User: A lysine juts from a helix of my target, bacterial cyclic pyranopterin monophosphate synthase, beside a nonpolar patch. What does this site ask of a minibinder?

Target: MPRRAGTAGRRGLSHLSPRGDARMVDVSAKPETAREAVASAILRMSPKTLQIVRAGNAPKGDVLGVARTAGILAAKRTHELIPLCHPLRLTGIDVTFSDDDRGVLTIETRVRTVDKTGVEMEALMAASIAALAVYDMVKAVEKGVTIERIALLEKSGGKSGHWKRTQPSAPRTGHPRPKPASRTP

Starting binder: MSEEEARKLFDKATEALIEAYALILKAFEEGRLTPKEQASLLDELAAADDDPENSQAEYELAQRIIKRLTQ

In silico complex, binder last:
Amino acid sequence: MPRRAGTAGRRGLSHLSPRGDARMVDVSAKPETAREAVASAILRMSPKTLQIVRAGNAPKGDVLGVARTAGILAAKRTHELIPLCHPLRLTGIDVTFSDDDRGVLTIETRVRTVDKTGVEMEALMAASIAALAVYDMVKAVEKGVTIERIALLEKSGGKSGHWKRTQPSAPRTGHPRPKPASRTP
Amino acid sequence: MSEEEARKLFDKATEALIEAYALILKAFEEGRLTPKEQASLLDELAAADDDPENSQAEYELAQRIIKRLTQ
Repeated sequence: MPRRAGTAGRRGLSHLSPRGDARMVDVSAKPETAREAVASAILRMSPKTLQIVRAGNAPKGDVLGVARTAGILAAKRTHELIPLCHPLRLTGIDVTFSDDDRGVLTIETRVRTVDKTGVEMEALMAASIAALAVYDMVKAVEKGVTIERIALLEKSGGKSGHWKRTQPSAPRTGHPRPKPASRTP
Repeated sequence: MSEEEARKLFDKATEALIEAYALILKAFEEGRLTPKEQASLLDELAAADDDPENSQAEYELAQRIIKRLTQ
């Protein structure tokens, strides 16, 4: 914090100016709170491709290690691509993997910060890019791998409080919707 | 450190981590890393996020990996 002596301008040191110092409260700022979000991606592939993913012996190397790191870095750069996201200093990014031993790979991402805005988009971006990294790493083995779902699972912190997805009874399948036919800047 | 300076350091560290990541992938593709070496370096980059207020340490880790892989 830059230090400045006197009656004004210091972070958190005064509450009102001599006339009515709401500006010092504004400079002291709104509280930052702990924020967390969890997202997932679900991929479907053949059992053979899943074994290659688990073994880390795909032609391009350690699939899950590459995907984990890609997801982490994507979370850190989310504000560059998602225009309503503010730049955030993230305090934790975890990417974990599980599978059903039959061809379904699940990626779970958890992102944390201490800030005035949540991290839902960072968690979703991490899951999205980790899923694409898995696809890229195995596409020479199986072009037909699909990403079946990318979804927010949970968020906490902030005024909206805690939210958690109600678990669906079965995985969804479907086609991506076409992009809108017209866009203007 | 101001919030603006902390954000700039975080972004600088993130850029260096991305460069290190790309170099790890390139080195493996070129046969300069074994699968075990690739995995270890990727784990080092992923673990850099376990110290949330140490962007300088993340930057220095990334620069060390960059130097190793470009010499």

Model: That lysine is the target's K76, and the patch includes V66, A70 and L73. All structures and outcomes here come from comparing computed models, not from measurement. Each variant is judged against its parent, the best design so far.

User: Binder L25 rests against target V66. Is L25Q predicted to make the binder stickier?

Model: No, about equally sticky, so the parent stays. Glutamine only grazes target K60 and V66, while binder Q38 gains a hydrogen bond to the K60 backbone, perhaps offsetting the lost packing.

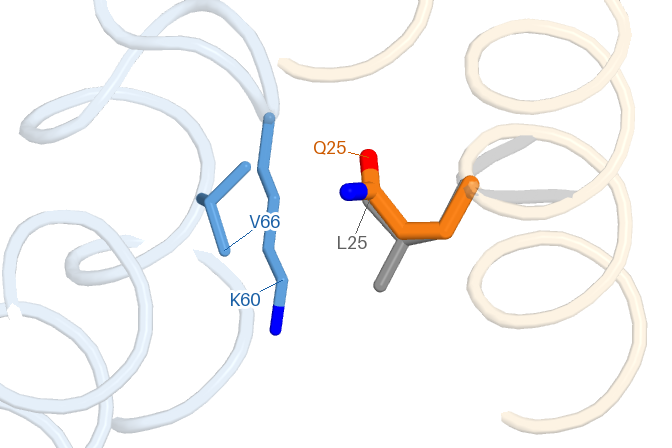
L25Q near target K60 and V66, with the old side chain gray, the new one orange and target residues blue. Dashes in these pictures mark polar contacts in a single prediction; the text goes by what most predictions agree on, which may be fewer bonds.

User: Binder A46 touches target R68. In the model, does A46Y tighten or loosen the complex?

Model: Neither. Tyrosine reaches target I72 as well as R68, but binder L45 loses contact with target T69, so the extra bulk may just trade one contact for another.

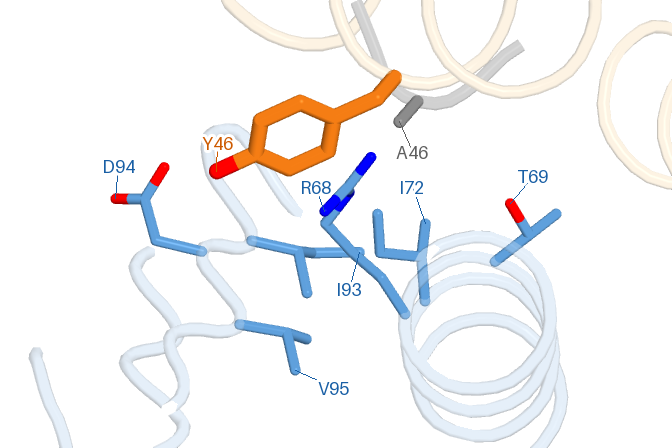
A46Y with target R68, T69, I72 and I93.

User: Suppose F28E replaces the binder ring lying against target K60 and G61. What happens to binding?

Model: It is predicted to weaken sharply. Glutamate hardly reaches either residue. This target loop seems to favor a broad nonpolar face over a charge complementary to its lysine.

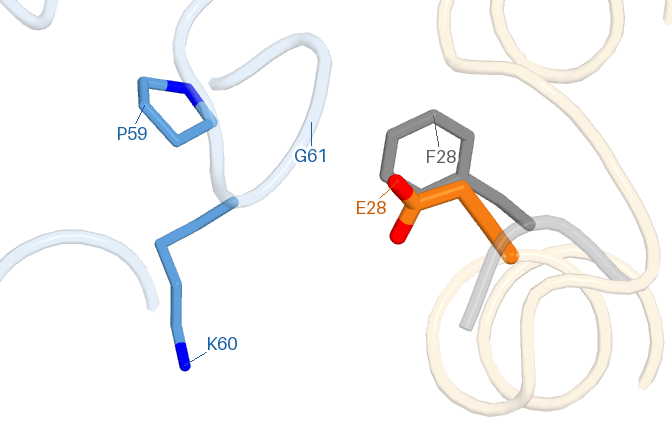
F28E beside target P59, K60 and G61.

User: Binder L17 leans on target L73. Does L17S make the binder stickier?

Model: Yes, stickier in the prediction, and this variant becomes the parent. Serine only brushes L73, so the contacts do not explain the gain.

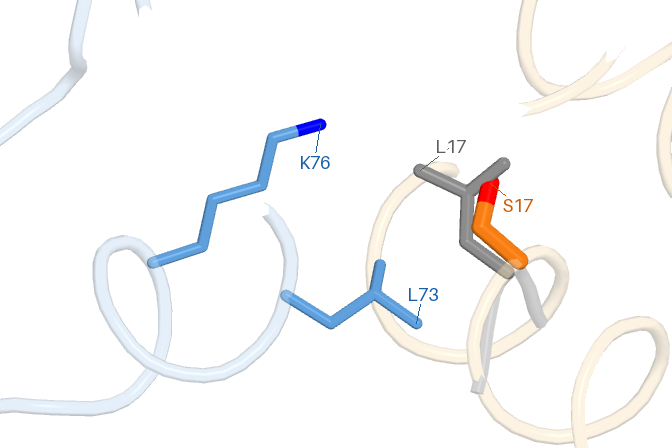
L17S near target L73 and K76.

User: Binder Q38 hydrogen-bonds to the backbone of target D62. Does Q38A tighten or loosen the modelled complex?

Model: It loosens it greatly, and the model cannot place the binder reliably. Alanine's side chain cannot hydrogen-bond, which suggests that glutamine fastens the binder's second helix to this target loop.

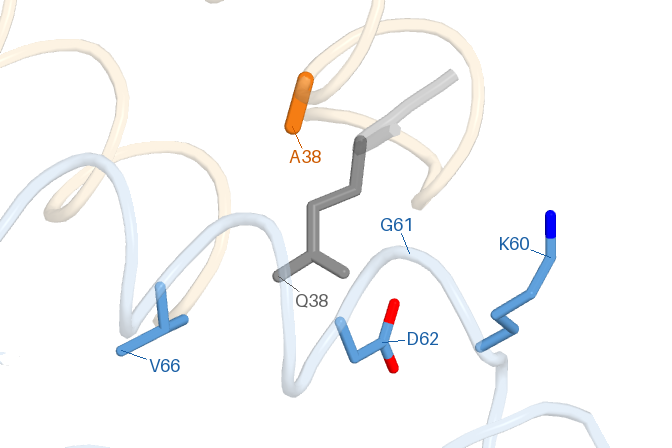
Q38A with target K60, G61, D62 and V66.

User: Binder D49 forms a salt bridge with target K76, while E53, in a binder loop, has no steady partner. What would D49F+E53D do?

Model: Predicted binding changes little. F49 lies against target I72, L73 and K76, binder T14 gains a hydrogen bond to K76, and D53 remains unengaged. The new contacts may roughly repay the lost salt bridge.

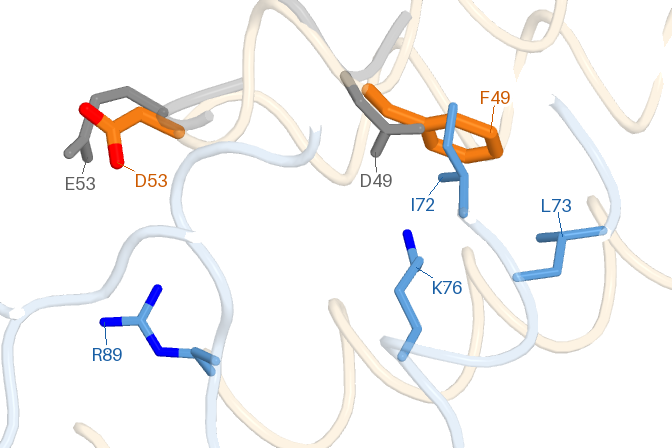
D49F+E53D with target I72, L73, K76 and R89.

User: Binder L42 sits against G65 and V66 on the target helix. Does L42N make the binder stickier?

Model: No, far less sticky in the model. Asparagine keeps the G65 contact and hydrogen-bonds to target D62, but leaves V66. A polar bond is apparently a poor substitute for covering that nonpolar surface.

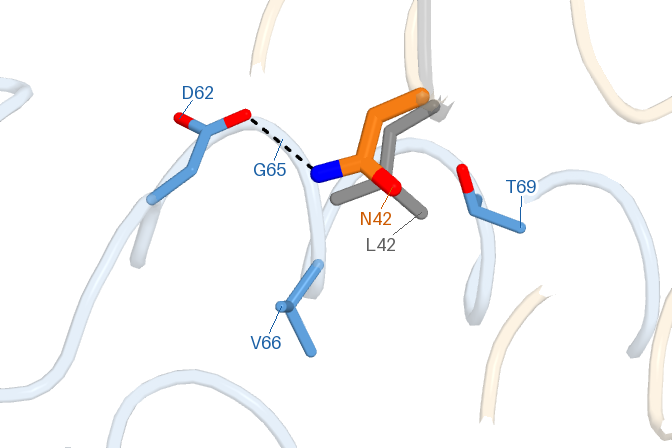
L42N with target D62, G65, V66 and T69.

User: Binder Y21 covers target V66, T69, A70 and L73 and hydrogen-bonds to the V66 backbone. Binder P52 touches target T91. Does Y21F+P52Q tighten or loosen the complex?

Model: Neither; computed binding is about the same. Phenylalanine keeps the packing without the hydrogen bond, and Q52 touches target T91 and G92. The hydroxyl looks dispensable, though the second mutation could mask a cost.

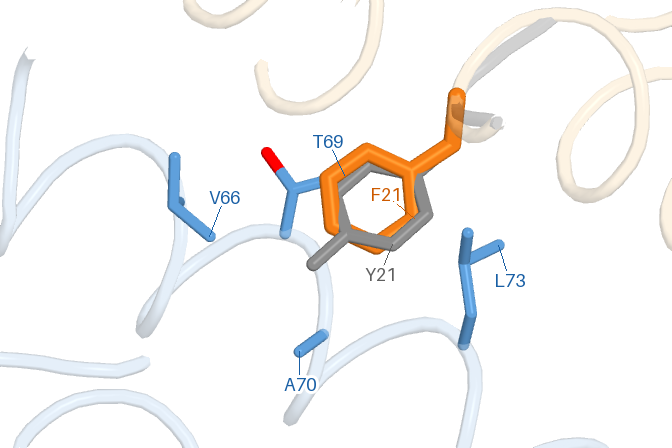
Y21F against target V66, T69, A70 and L73.

User: Binder E3 lies near the like charge of target E32, and binder Q38 bonds to the target's D62 backbone. Suppose E3V+Q38I is introduced?

Model: Binding is expected to weaken greatly. Neither new residue holds a steady contact, and the binder shifts, its A6 and F10 leaving target R89. Losing the glutamine is the likely cause, given Q38A, although this pair does not isolate it.

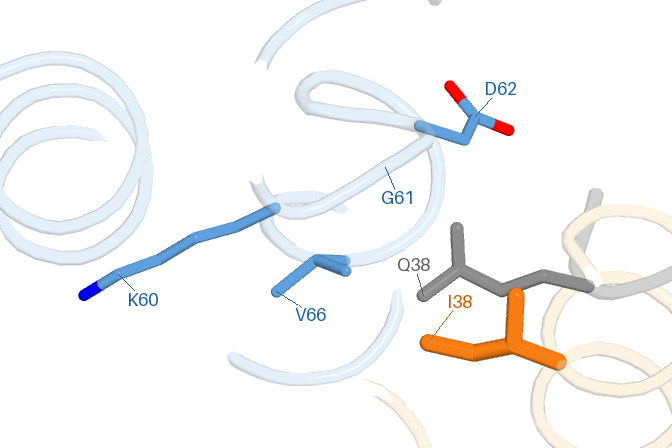
Q38I with target K60, G61, D62 and V66.

User: Does Y21L, removing the binder ring that spans target V66 to L73, make the binder stickier?

Model: No, it is predicted to be about equally sticky, so tyrosine stays. Leucine touches only target T69 and A70. Binder S17 and L25 pick up target L73 and M137, respectively, possibly compensating, while binder F10 loses target R89 and L90.

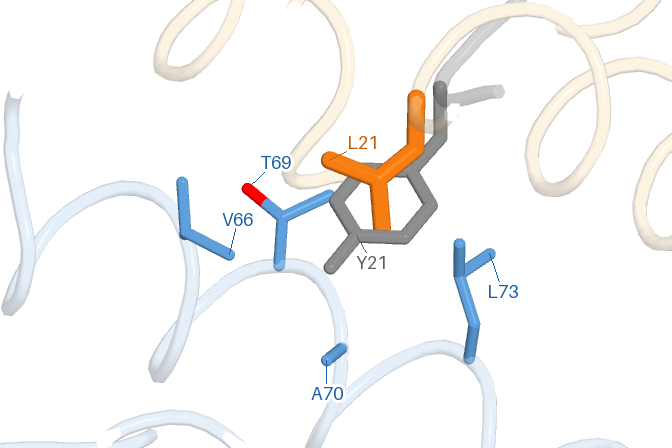
Y21L against target V66, T69, A70 and L73.

User: And does Y21M, replacing that same tyrosine, tighten or loosen the modelled complex?

Model: It loosens it. Methionine touches target T69, A70 and L73 but not V66. Leucine also gives up V66 without penalty, so that loss is no sufficient explanation; methionine's more flexible chain may cost more to hold still.

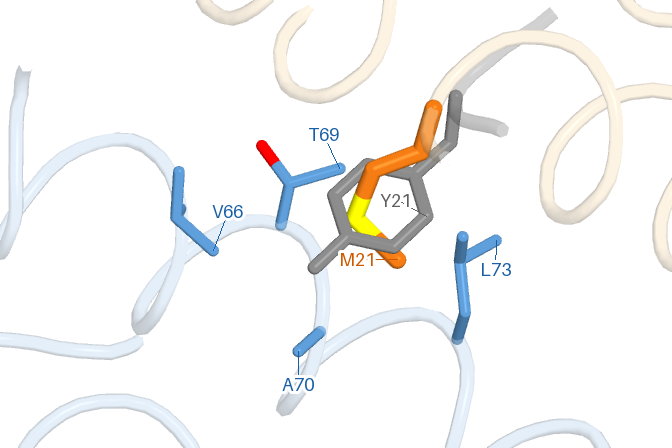
Y21M against target V66, T69, A70 and L73.

User: Binder F10 contacts target K76, R89 and L90, and binder F28 covers target K60 and G61. What would follow from F10V+F28D?

Model: Much weaker predicted binding. V10 has no lasting contact, D28 only skims K60, and binder D49 loses its salt bridge to K76. F28E suggests that an acid at 28 could be enough to do this, so the share of F10V is unknown.

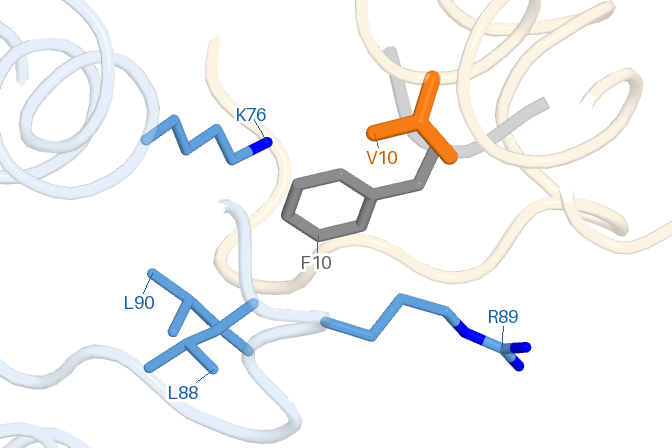
F10V with target K76, L88, R89 and L90.

User: Binder A39 touches target D62, and binder D50 sits near another acid, target D94. Does A39S+D50G make the binder stickier?

Model: Yes, stickier by prediction, and both mutations join L17S in the parent. S39 hydrogen-bonds to D62, and G50 forms a backbone-to-backbone hydrogen bond with I93 on a target strand. Glycine plausibly relieves charge repulsion and allows a closer approach, but neither mutation can be credited alone.

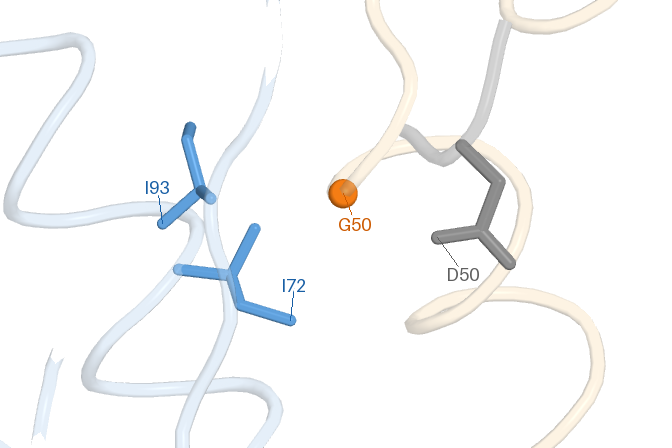
D50G near target I72 and I93, with the old binder laid onto the new pose.

User: Binder I18 rests on target L73 and R77, while binder A47 has no stable contact. Does I18T+A47I tighten or loosen the complex?

Model: Neither, in the model. T18 exchanges that packing for a hydrogen bond to R77, perhaps an even trade, and I47 finds no steady partner.

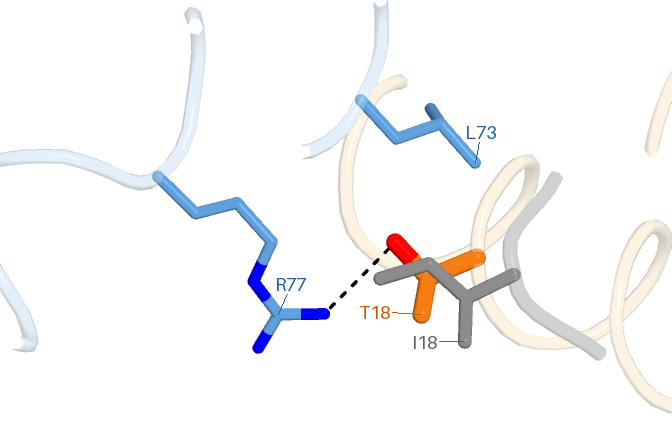
I18T beside target L73 and R77.

User: In this parent, binder R7 touches target P87 and hydrogen-bonds to the L88 backbone, while binder F10 leans on target K76. Suppose R7I+F10H is introduced?

Model: Binding is predicted to weaken. H10 keeps K76 and adds target R89, but I7 loses the arginine's hold on the target loop. That loss may be responsible, though a more polar ring at 10 could also matter.

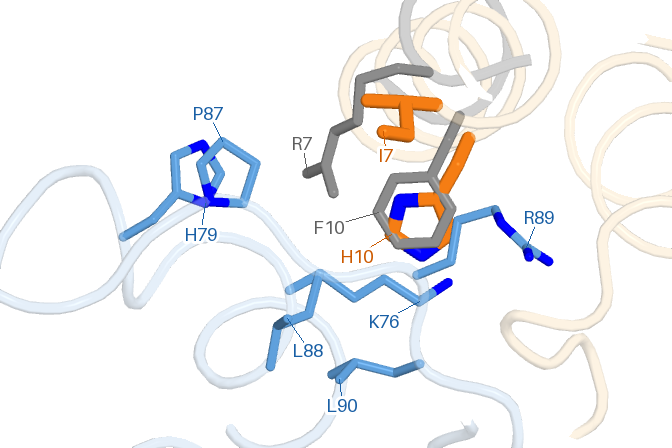
R7I+F10H with target K76, P87, L88 and R89.

User: Binder Y21 still spans target V66 to L73. Binder D49 touches L73 and holds target K76 by a salt bridge and a backbone hydrogen bond. Does Y21L+D49A tighten or loosen the modelled complex?

Model: It tightens it, and both mutations are carried forward. L21 sits on target T69 and A70, and A49 keeps the bond from its own backbone to K76. Binder S17, L25 and L42 gain contacts with target L73, M137 and D62, respectively, so smaller side chains may let the helices settle together. Y21L alone is neutral in an earlier parent, which points to D49A or the combination.

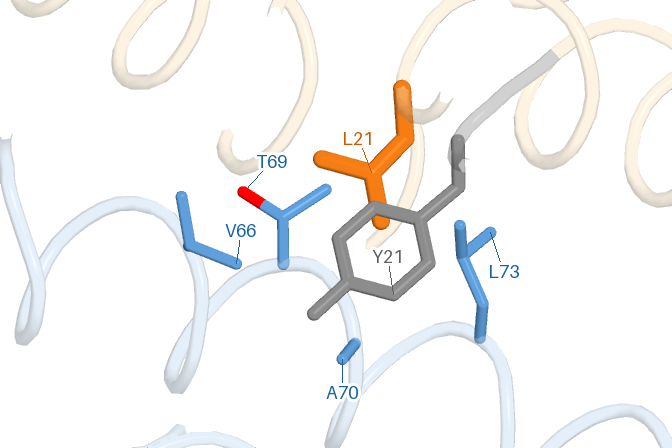
Y21L with target V66, T69, A70 and L73.

User: Binder F28 still lies against target K60 and G61. Does F28V make the binder stickier?

Model: No, it is predicted to be far less sticky, with no trustworthy binding arrangement. Valine is nonpolar but short and branched, so the position probably needs the ring's reach and flat face too.

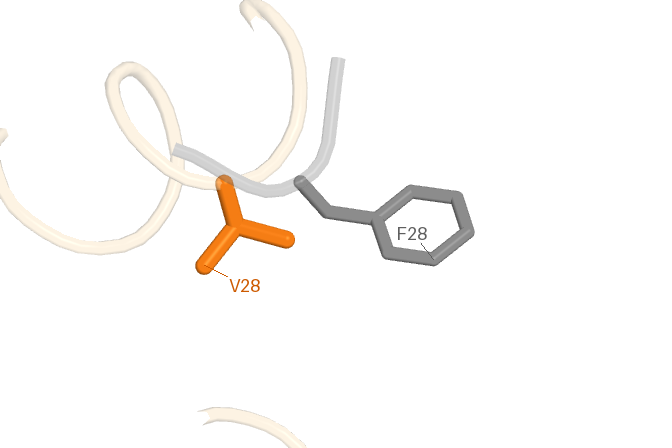
F28V, with the old binder laid onto the new pose.

User: Which design comes out best overall?

Model: The one carrying L17S+Y21L+A39S+D49A+D50G. Its predicted binding is far better than the starting binder's, and its interface is modelled with confidence.

Its sequence: MSEEEARKLFDKATEASIEALALILKAFEEGRLTPKEQSSLLDELAAAAGDPENSQAEYELAQRIIKRLTQ

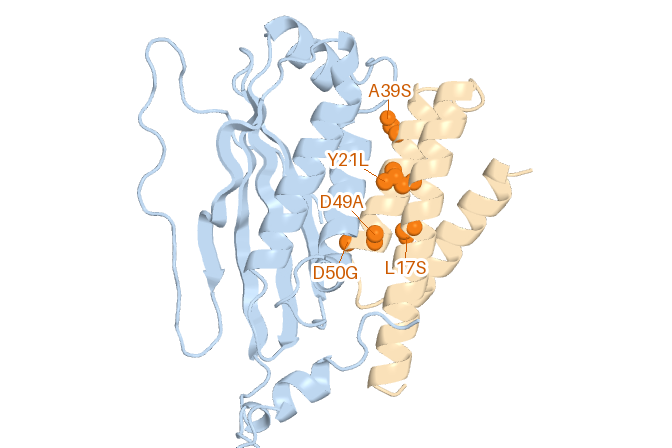
The whole final complex, with the target pale blue, the binder pale orange and side chains that differ from the start as orange spheres.

User: So what does this target want from a binder?

Model: The predictions favor three binder anchors where the target's K60 to D62 loop meets its helix: an aromatic ring at 28, a glutamine at 38 bonding to the D62 backbone, and a nonpolar leucine at 42 over G65 and V66.

Along the target helix, they favor modest binder side chains, with serine at 17 and leucine at 21 paired with alanine at 49. They also favor serine at 39, bonding to target D62, together with glycine at 50 against the target strand. Target K76 keeps a salt bridge with binder E58 and appears not to need another from 49.

They argue against acids or valine at binder position 28, nonpolar replacements at 38, asparagine at 42, methionine at 21, and R7I+F10H. Extra aromatic bulk at 46 or 49 brings no predicted gain in these variants.